Biochemist: The target is a carrier domain-containing protein from Pseudomonas: MVDVVVMKQMIKLEIETVIVAILADKLVVDVDAVTSSARLVEDLGADSLNFLDIALEINCVLGIELPPEGLASIRNVEDLYRVVHQAIAQASV

The starting antibody Fv, with heavy (HC) and light (LC) chains each numbered sequentially, is: VH: QITLKESGPTLVKPTQTLTLTCTVSGFSLTDYDVHWIRQPPGKALEWLGVIDYDDQKDYNAAFMSRLTITKDNSKNQVVLTMNNMDPVDTATYYCARDGIFEAEFLYWGQGTLVTVSS VL: DIQMTQSPSSLSASVGDRVTITCKASQDIYRYIAWYQQKPGKAPKLLIYDSYFLQTGVPDRFSGSGYGTDFTFTISSLQPEDIATYFCQQYNAQPLTFGQGTKLEIK

Modelled complex:
């Protein structure tokens, strides 16, 4: 039997792994370059078309709708995680 | 608005059973887990246990022999029962809801101080 | 059980000072640590989760860092309203365990 706490961590890591794969694919970078502190523009080379494409792919793969106001505040990978986690939490209601 | 509120007796005699009720609002107990955590005066918080959305219960082994957590989803209530109370169990008791992915606690009840004395 | 050893137990600093509090875990907890602020008579308030993520609505003078066993919580420029007790919590394993707290006073 898996502890309640461990189950939550496993689910969170799966979601983050999906996000990393999408970023690496859309930005044409190595998955190892996609660290939580990596800045989408300055470190990973994202432009406005990349960002839109990434957001649409995340919505499709995870079955969510990222809020437009949250997207404007995203600077690095951990910001993106936060916005996605919040969107998933709201969708489950 | 998400809220949790602890209710129950504030004074309990040694050997008696404590029953506290956490009443929740703004979320469903079928979707989120609720934890019980206590804080003895001037001391660190102690995690007591959790009841998850699917009625799985996990208890801190230190309290497992005398602790029961139950819930009624339709009443939005989570109930803590702790047998054989002792003066060392004097503490503020909190219920808290964790995050959907993390066992950190964003939402806490206001807490209720339970004093155990003759 | 994973023990969280927090230091210092109390701290006095002036407005504008940089404040640093540490937690050491007795075994690897990766990034699974949260930091809380607690004012007298109030429930804890979550400030930092997953070691370095700032909770929504928390001022950016608060920050966290660390991975593994050694973790740091920092207030970059202390404000009068930051008078409180601060503590860490690990959520890598059950039972969830907390640091004993650091009482922060402004001199």
């Amino acid at each position: 039997m898996v502890d309640v706490v461990v189950m939550k961590q496993m689910i969170k890591l799966e979601i983050e792994t999906v996000i990393v794969a999408i970023l690496a694919d859309k930005l044409v970078v190595d998955v190892d370059a996609v660290t939580s502190s990596a800045r989408l523009v300055e470190d990973l080379g994202a432009d406005s078309l990349n960002f839109l494409d990434i957001a649409l792919e995340i919505n499709c793969v995870l079955g969510i709708e990222l809020p437009p106001e949250g997207l404007a505040s995203i600077r690095n990978v951990e910001d993106l995680y936060r916005v996605v986690h919040q969107a998933i939490a709201q969708a489950s209601v | 608005q998400i809220t949790l509120k602890e209710s129950g007796p504030t004074l309990v005699k040694p050997t008696q059973t404590l029953t506290l009720t956490c009443t929740v609002s703004g979320f469903s107990l079928t979707d989120y887990d609720v934890h019980w955590i206590r804080q003895p005066p001037g001391k660190a918080l102690e995690w007591l246990g959790v009841i998850d959305y699917d009625d799985q219960k996990d208890y801190n082994a230190a309290f497992m022999s005398r602790l029961t957590i139950t819930k009624d989803n339709s009443k939005n209530q989570v109930v803590l029962t702790m047998n054989n109370m002792d003066p060392v169990d004097t503490a503020t008791y909190y219920c808290a809801r964790d995050g959907i992915f993390e066992a950190e606690f964003l939402y806490w009840g206001q807490g209720t101080l339970v004093t155990v004395s003759s | 059980d994973i023990q969280m050893t927090q230091s210092p137990s109390s701290l006095s600093a002036s407005v504008g000072d940089r404040v640093t509090i540490t937690c050491k875990a007795s075994q690897d907890i990766y990034r699974y640590i949260a930091w809380y602020q607690q004012k007298p008579g109030k429930a804890p308030k979550l400030l930092i989760y997953d070691s370095y993520f700032l909770q929504t609505g928390v001022p950016d003078r608060f920050s966290g860092s660390g991975y593994g066993t050694d973790f740091t919580f920092t207030i970059s420029s202390l404000q009068p309203e930051d008078i409180a007790t601060y503590f860490c919590q690990q959520y890598n394993a059950q039972p969830l365990t907390f640091g004993q707290g650091t009482k922060l006073e402004i001199k």

Structural biologist: All structures and effects on binding here are computed, not measured.

Biochemist: What does HC D31K do?

Structural biologist: The starting Fv has no reliable pose, so HC Asp31 has no contacts to assign. The mutation is computed to be favorable and becomes the running best. Lysine only grazes target Ser92, which hardly explains the gain.

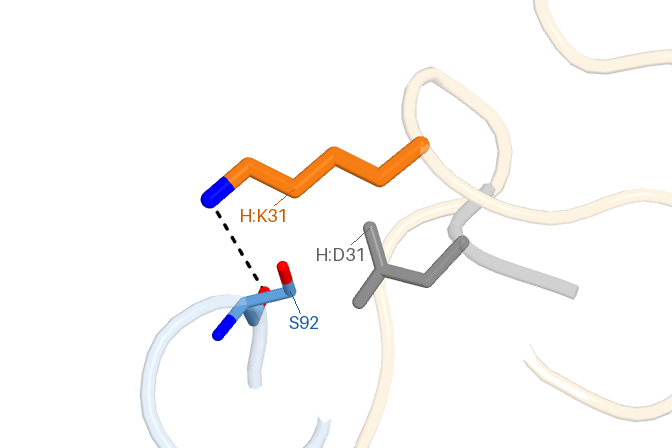
HC D31K beside target Ser92, with the old side chain gray, the new one orange and target residues blue. Dashes in these pictures mark polar contacts in a single prediction; the text goes by what most predictions agree on, which may be fewer bonds.

Biochemist: And HC Y32L with LC D50S?

Structural biologist: HC Tyr32 rests against target Ser92, and LC Asp50 forms a salt bridge with target Lys12. The pair is predicted to be very harmful and is dropped. No dependable pose remains; losing either contact could be responsible.

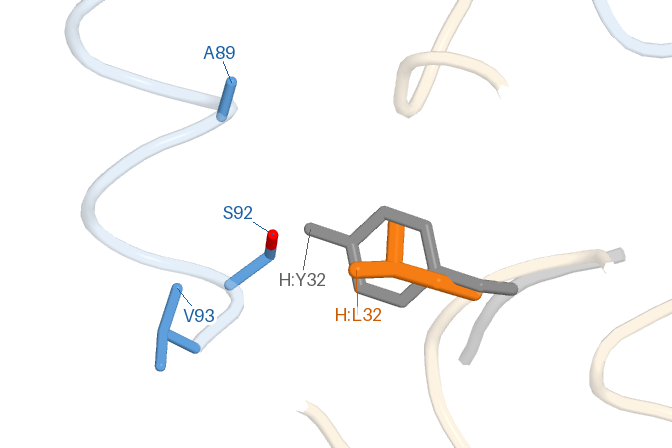
HC Y32L with target Ala89, Ser92 and Val93.

Biochemist: What about LC Y52K with LC Q94L?

Structural biologist: LC Tyr52 has no stable contact, while LC Gln94 touches target Asp3 and Val5 and hydrogen-bonds to the Val4 and Val5 backbone. This mutant is predicted to boost binding, and both mutations stay. Lysine forms a salt bridge with target Glu78, and leucine covers target Asp3, Val4 and Val5. Charge pairing, nonpolar packing or both may help.

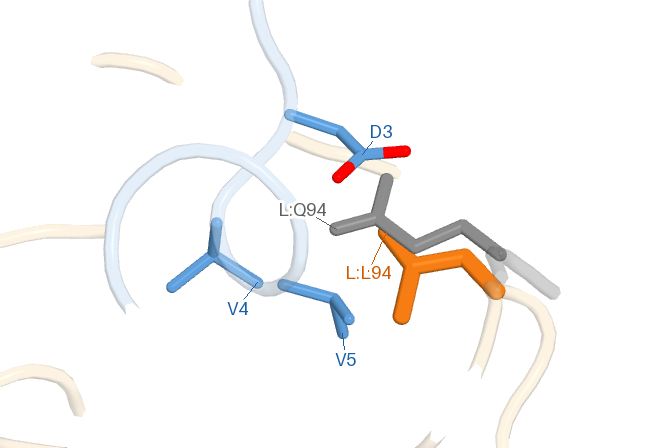
LC Q94L with target Asp3, Val4 and Val5.

Biochemist: How does HC G99I fare with HC F101L?

Structural biologist: The HC Gly99 backbone hydrogen-bonds to target Lys8, and HC Phe101 sits among target Ile11, Lys12, Ile15, His85 and Ile88. The combination is computed to be unfavorable and is set aside. Isoleucine meets target Ala89, leucine loses target Ile88, and LC salt bridges to target Lys12 and Glu78 disappear. Those losses may matter, but neither mutation can be singled out.

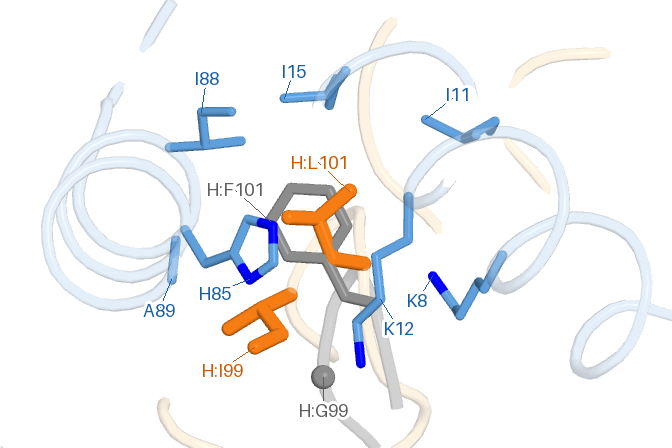
HC G99I and F101L with target Lys8, Ile11, Lys12, Ile15, His85, Ile88 and Ala89.

Biochemist: And HC G99Q with LC Y49H?

Structural biologist: HC Gly99 has its bond to target Lys8, and framework LC Tyr49 hydrogen-bonds to target Gln86. The changes are predicted to be harmless, without displacing the running best. Glutamine keeps the backbone bond, while histidine just brushes target Arg82, suggesting that neither original residue is essential.

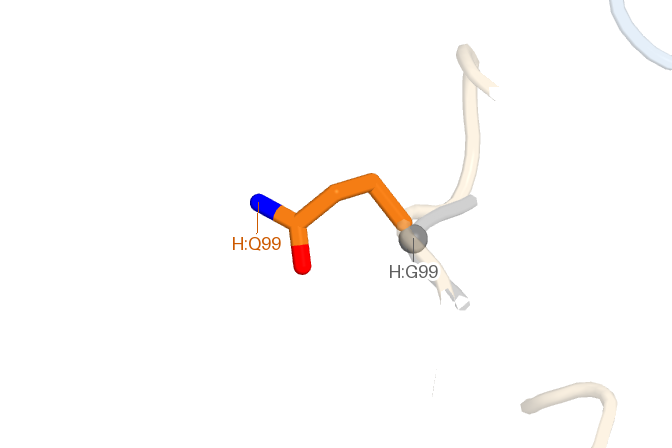
HC G99Q, with no target residue near enough to draw.

Biochemist: What if HC K31D accompanies HC D58M?

Structural biologist: HC Lys31 grazes target Ser92; HC Asp58 touches target Asp3 and hydrogen-bonds to the Val4 backbone. This is predicted to diminish binding sharply, so neither is kept. The pose becomes uncertain, perhaps from undoing the earlier gain, perhaps because methionine cannot replace aspartate's hydrogen bond.

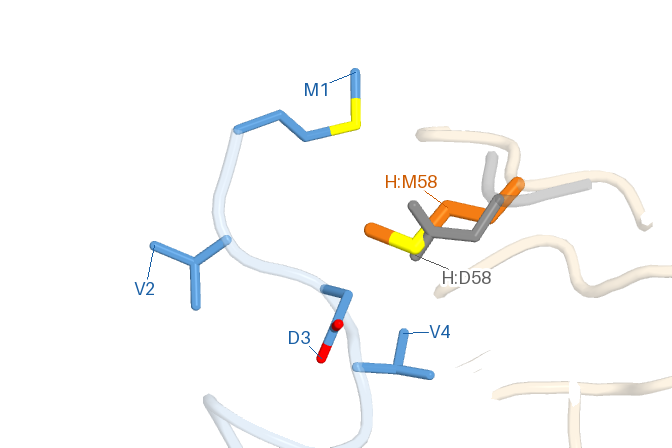
HC D58M with target Met1, Val2, Asp3 and Val4.

Biochemist: How about HC D33T with LC D50Q?

Structural biologist: These aspartates form salt bridges with target Lys8 and Lys12, respectively. Replacing them is predicted to be harmful, and the running best stands. The neutral side chains scarcely reach the lysines, and LC contacts with target Glu78 vanish. This basic patch probably prefers acidic partners.

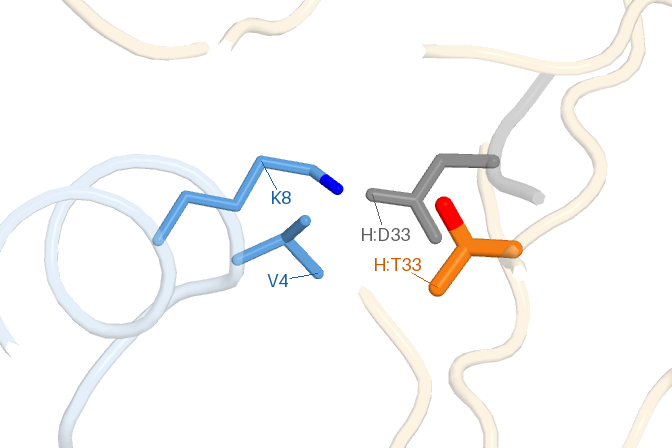
HC D33T with target Val4 and Lys8.

Biochemist: What happens with LC Y32Q?

Structural biologist: LC Tyr32, in CDR-L1, only skims target Gln9 and Lys12. The mutation is predicted to be helpful and joins the running best. Glutamine hydrogen-bonds to target Gln9, HC Tyr32 bonds to the target Ala89 backbone, and LC Arg31 trades a like-charge neighbor, target Lys12, for a salt bridge with target Glu78. Better polar pairing is a plausible reason.

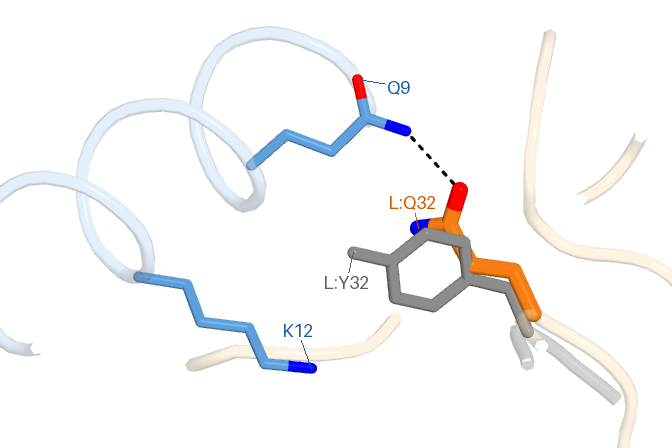
LC Y32Q with target Gln9 and Lys12.

Biochemist: And HC Y32N?

Structural biologist: HC Tyr32 now has that bond to target Ala89. The swap is computed to be neutral and is not adopted. Asparagine lightly touches target Ser92 and Val93, so the ring and its bond seem dispensable.

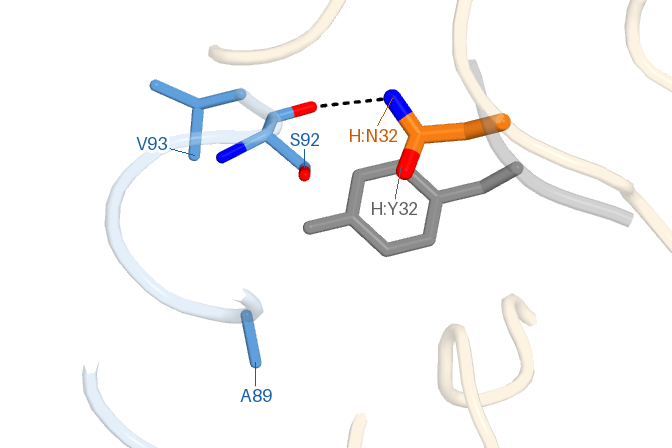
HC Y32N with target Ala89, Ser92 and Val93.

Biochemist: What comes of HC Q56K with HC G99T?

Structural biologist: HC Gln56 lies against target Met1 and hydrogen-bonds to the Val2 backbone; HC Gly99 still bonds to target Lys8. Predicted binding is about unchanged, so the running best remains. The pose shifts, with lysine making no lasting contact and threonine meeting target Ala89. New contacts, including HC Tyr53 against target Ile11, may offset the losses.

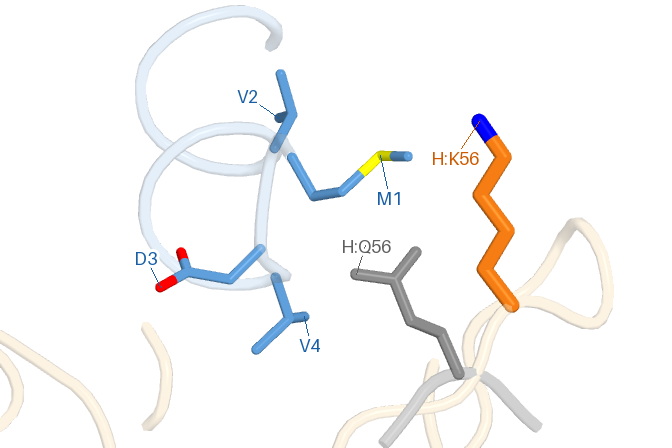
HC Q56K with target Met1, Val2, Asp3 and Val4.

Biochemist: And HC K31Q with HC D98I?

Structural biologist: HC Lys31 brushes target Ser92 and Val93, while HC Asp98 forms a salt bridge with target Lys8. Computed to be strongly unfavorable, this mutant is discarded. It has no trustworthy pose. Removing an acid beside target Lys8 is a likely cost, though losing HC Lys31 may contribute.

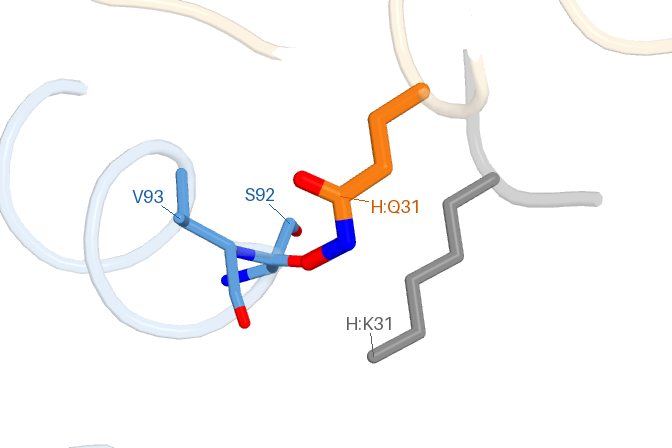
HC K31Q with target Ser92 and Val93.

Biochemist: What about HC Y32K with LC L94I?

Structural biologist: HC Tyr32 bonds to the target Ala89 backbone, and LC Leu94 covers target Asp3, Val4 and Val5. Together the mutations are predicted to diminish binding greatly, and neither stays. Lysine bonds to the target Ala91 backbone instead, and isoleucine loses both valines. Its earlier branch point may fit poorly, but the lysine could also be responsible.

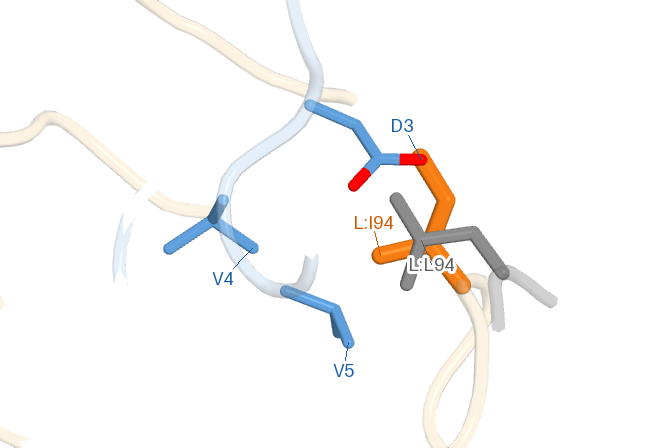
LC L94I with target Asp3, Val4 and Val5.

Biochemist: How does HC F101W do with LC Y49P?

Structural biologist: HC Phe101 occupies the patch around target Ile15 and Ile88; LC Tyr49 now only skims target Arg82 and Gln86. The pair is predicted to be harmful and is left behind. Tryptophan keeps the patch contacts and adds a hydrogen bond to the target His85 backbone, while proline has no steady partner. Proline might strain the framework, or tryptophan might crowd the site.

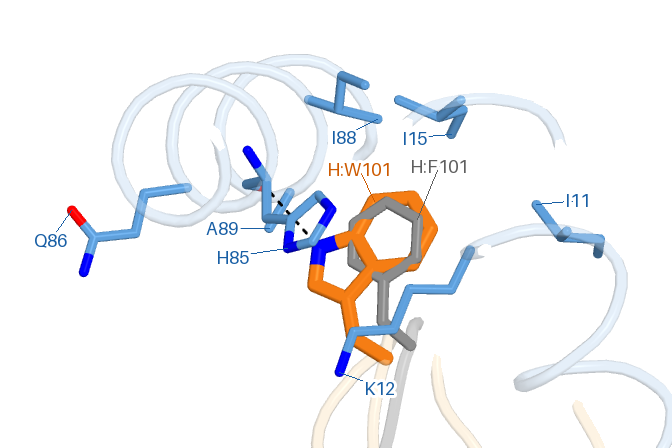
HC F101W with target Ile11, Lys12, Ile15, His85, Gln86, Ile88 and Ala89.

Biochemist: And HC F101G alone?

Structural biologist: The ring spans target Ile11, Lys12, Ile15, His85 and Ile88. Its removal is computed to be highly unfavorable, so the running best holds. Glycine merely grazes target Lys8, suggesting that this largely nonpolar helical surface needs a side chain to cover it.

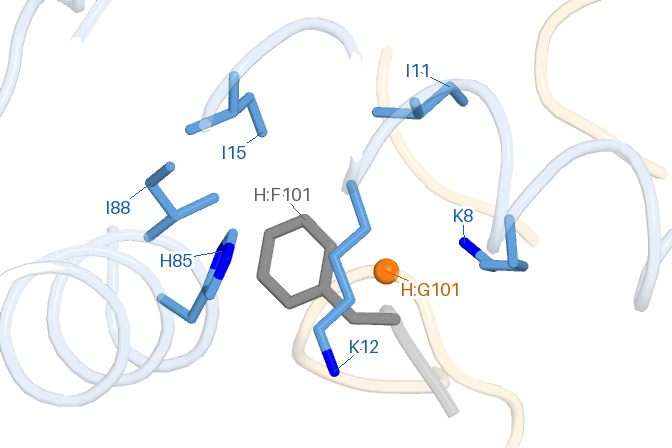
HC F101G with target Lys8, Ile11, Lys12, Ile15, His85 and Ile88.

Biochemist: What if HC Y32N and HC F101L come together?

Structural biologist: HC Tyr32 bonds to target Ala89, and HC Phe101 covers that same surface. This mutant is predicted to boost binding and becomes the running best. Leucine retains target Ile15, His85 and Ile88. Asparagine hydrogen-bonds to the target Val93 backbone, HC Lys31 settles against that valine, and HC Arg97 bonds to the target backbone at Ala89 and Ala91. Since Y32N alone is computed to be neutral, leucine appears helpful in this setting, perhaps letting the loops resettle, although its pairing with G99I is computed to be unfavorable.

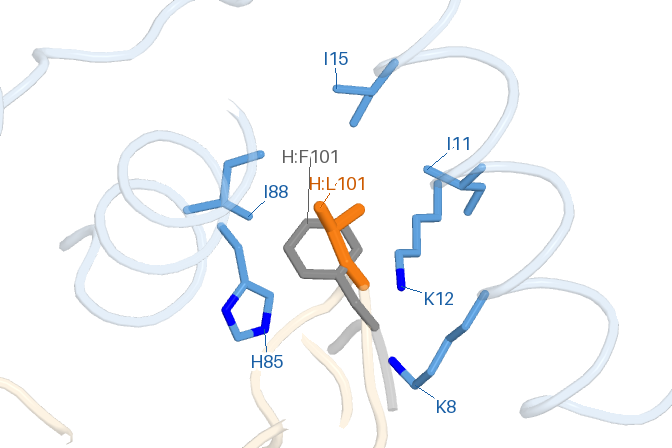
HC F101L with target Lys8, Ile11, Lys12, Ile15, His85 and Ile88.

Biochemist: And the reversion LC Q32Y?

Structural biologist: LC Gln32 no longer has a stable target contact. Restoring tyrosine is predicted to be harmful, so glutamine stays. Tyrosine gains a hydrogen bond to target Lys12, which leaves the result unexplained by the contacts.

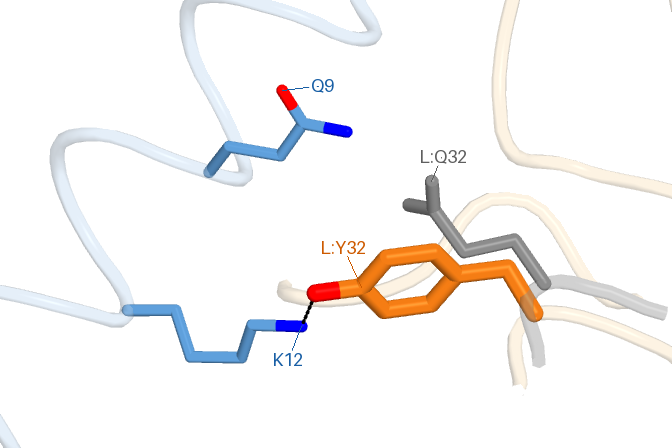
LC Q32Y with target Gln9 and Lys12.

Biochemist: Which design comes out best overall?

Structural biologist: It carries HC D31K, Y32N and F101L with LC Y32Q, Y52K and Q94L, together predicted to boost binding greatly over the start: VH: QITLKESGPTLVKPTQTLTLTCTVSGFSLTKNDVHWIRQPPGKALEWLGVIDYDDQKDYNAAFMSRLTITKDNSKNQVVLTMNNMDPVDTATYYCARDGILEAEFLYWGQGTLVTVSS VL: DIQMTQSPSSLSASVGDRVTITCKASQDIYRQIAWYQQKPGKAPKLLIYDSKFLQTGVPDRFSGSGYGTDFTFTISSLQPEDIATYFCQQYNALPLTFGQGTKLEIK

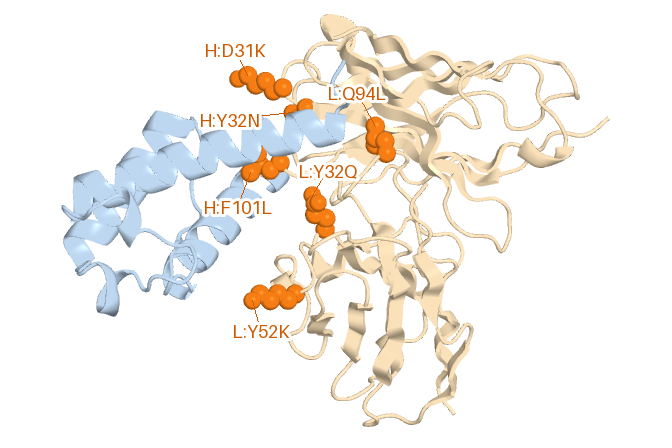
The final complex, with the target pale blue, the binder pale orange and side chains that differ from the start as orange spheres.

Biochemist: So what does this target want from a binder?

Structural biologist: The predictions favor acids facing its lysines: HC Asp33 and Asp98 at target Lys8, and HC Glu102 at target Lys12. LC Arg31 supplies the opposite pairing, with target Glu78. They also favor nonpolar cover, with HC Leu101 on target Ile15, His85 and Ile88, and LC Leu94 on target Val4 and Val5. Polar side chains hold the target's backbone near both ends, through HC Asp58, Asn32 and Arg97. Lysine is preferred to aspartate at HC 31, and glutamine to tyrosine at LC 32.

They argue most directly against glycine at HC 101. Neutralizing the lysine-facing acids, or placing isoleucine at LC 94 or proline at LC 49, also looks unfavorable, though that evidence comes only from paired mutations.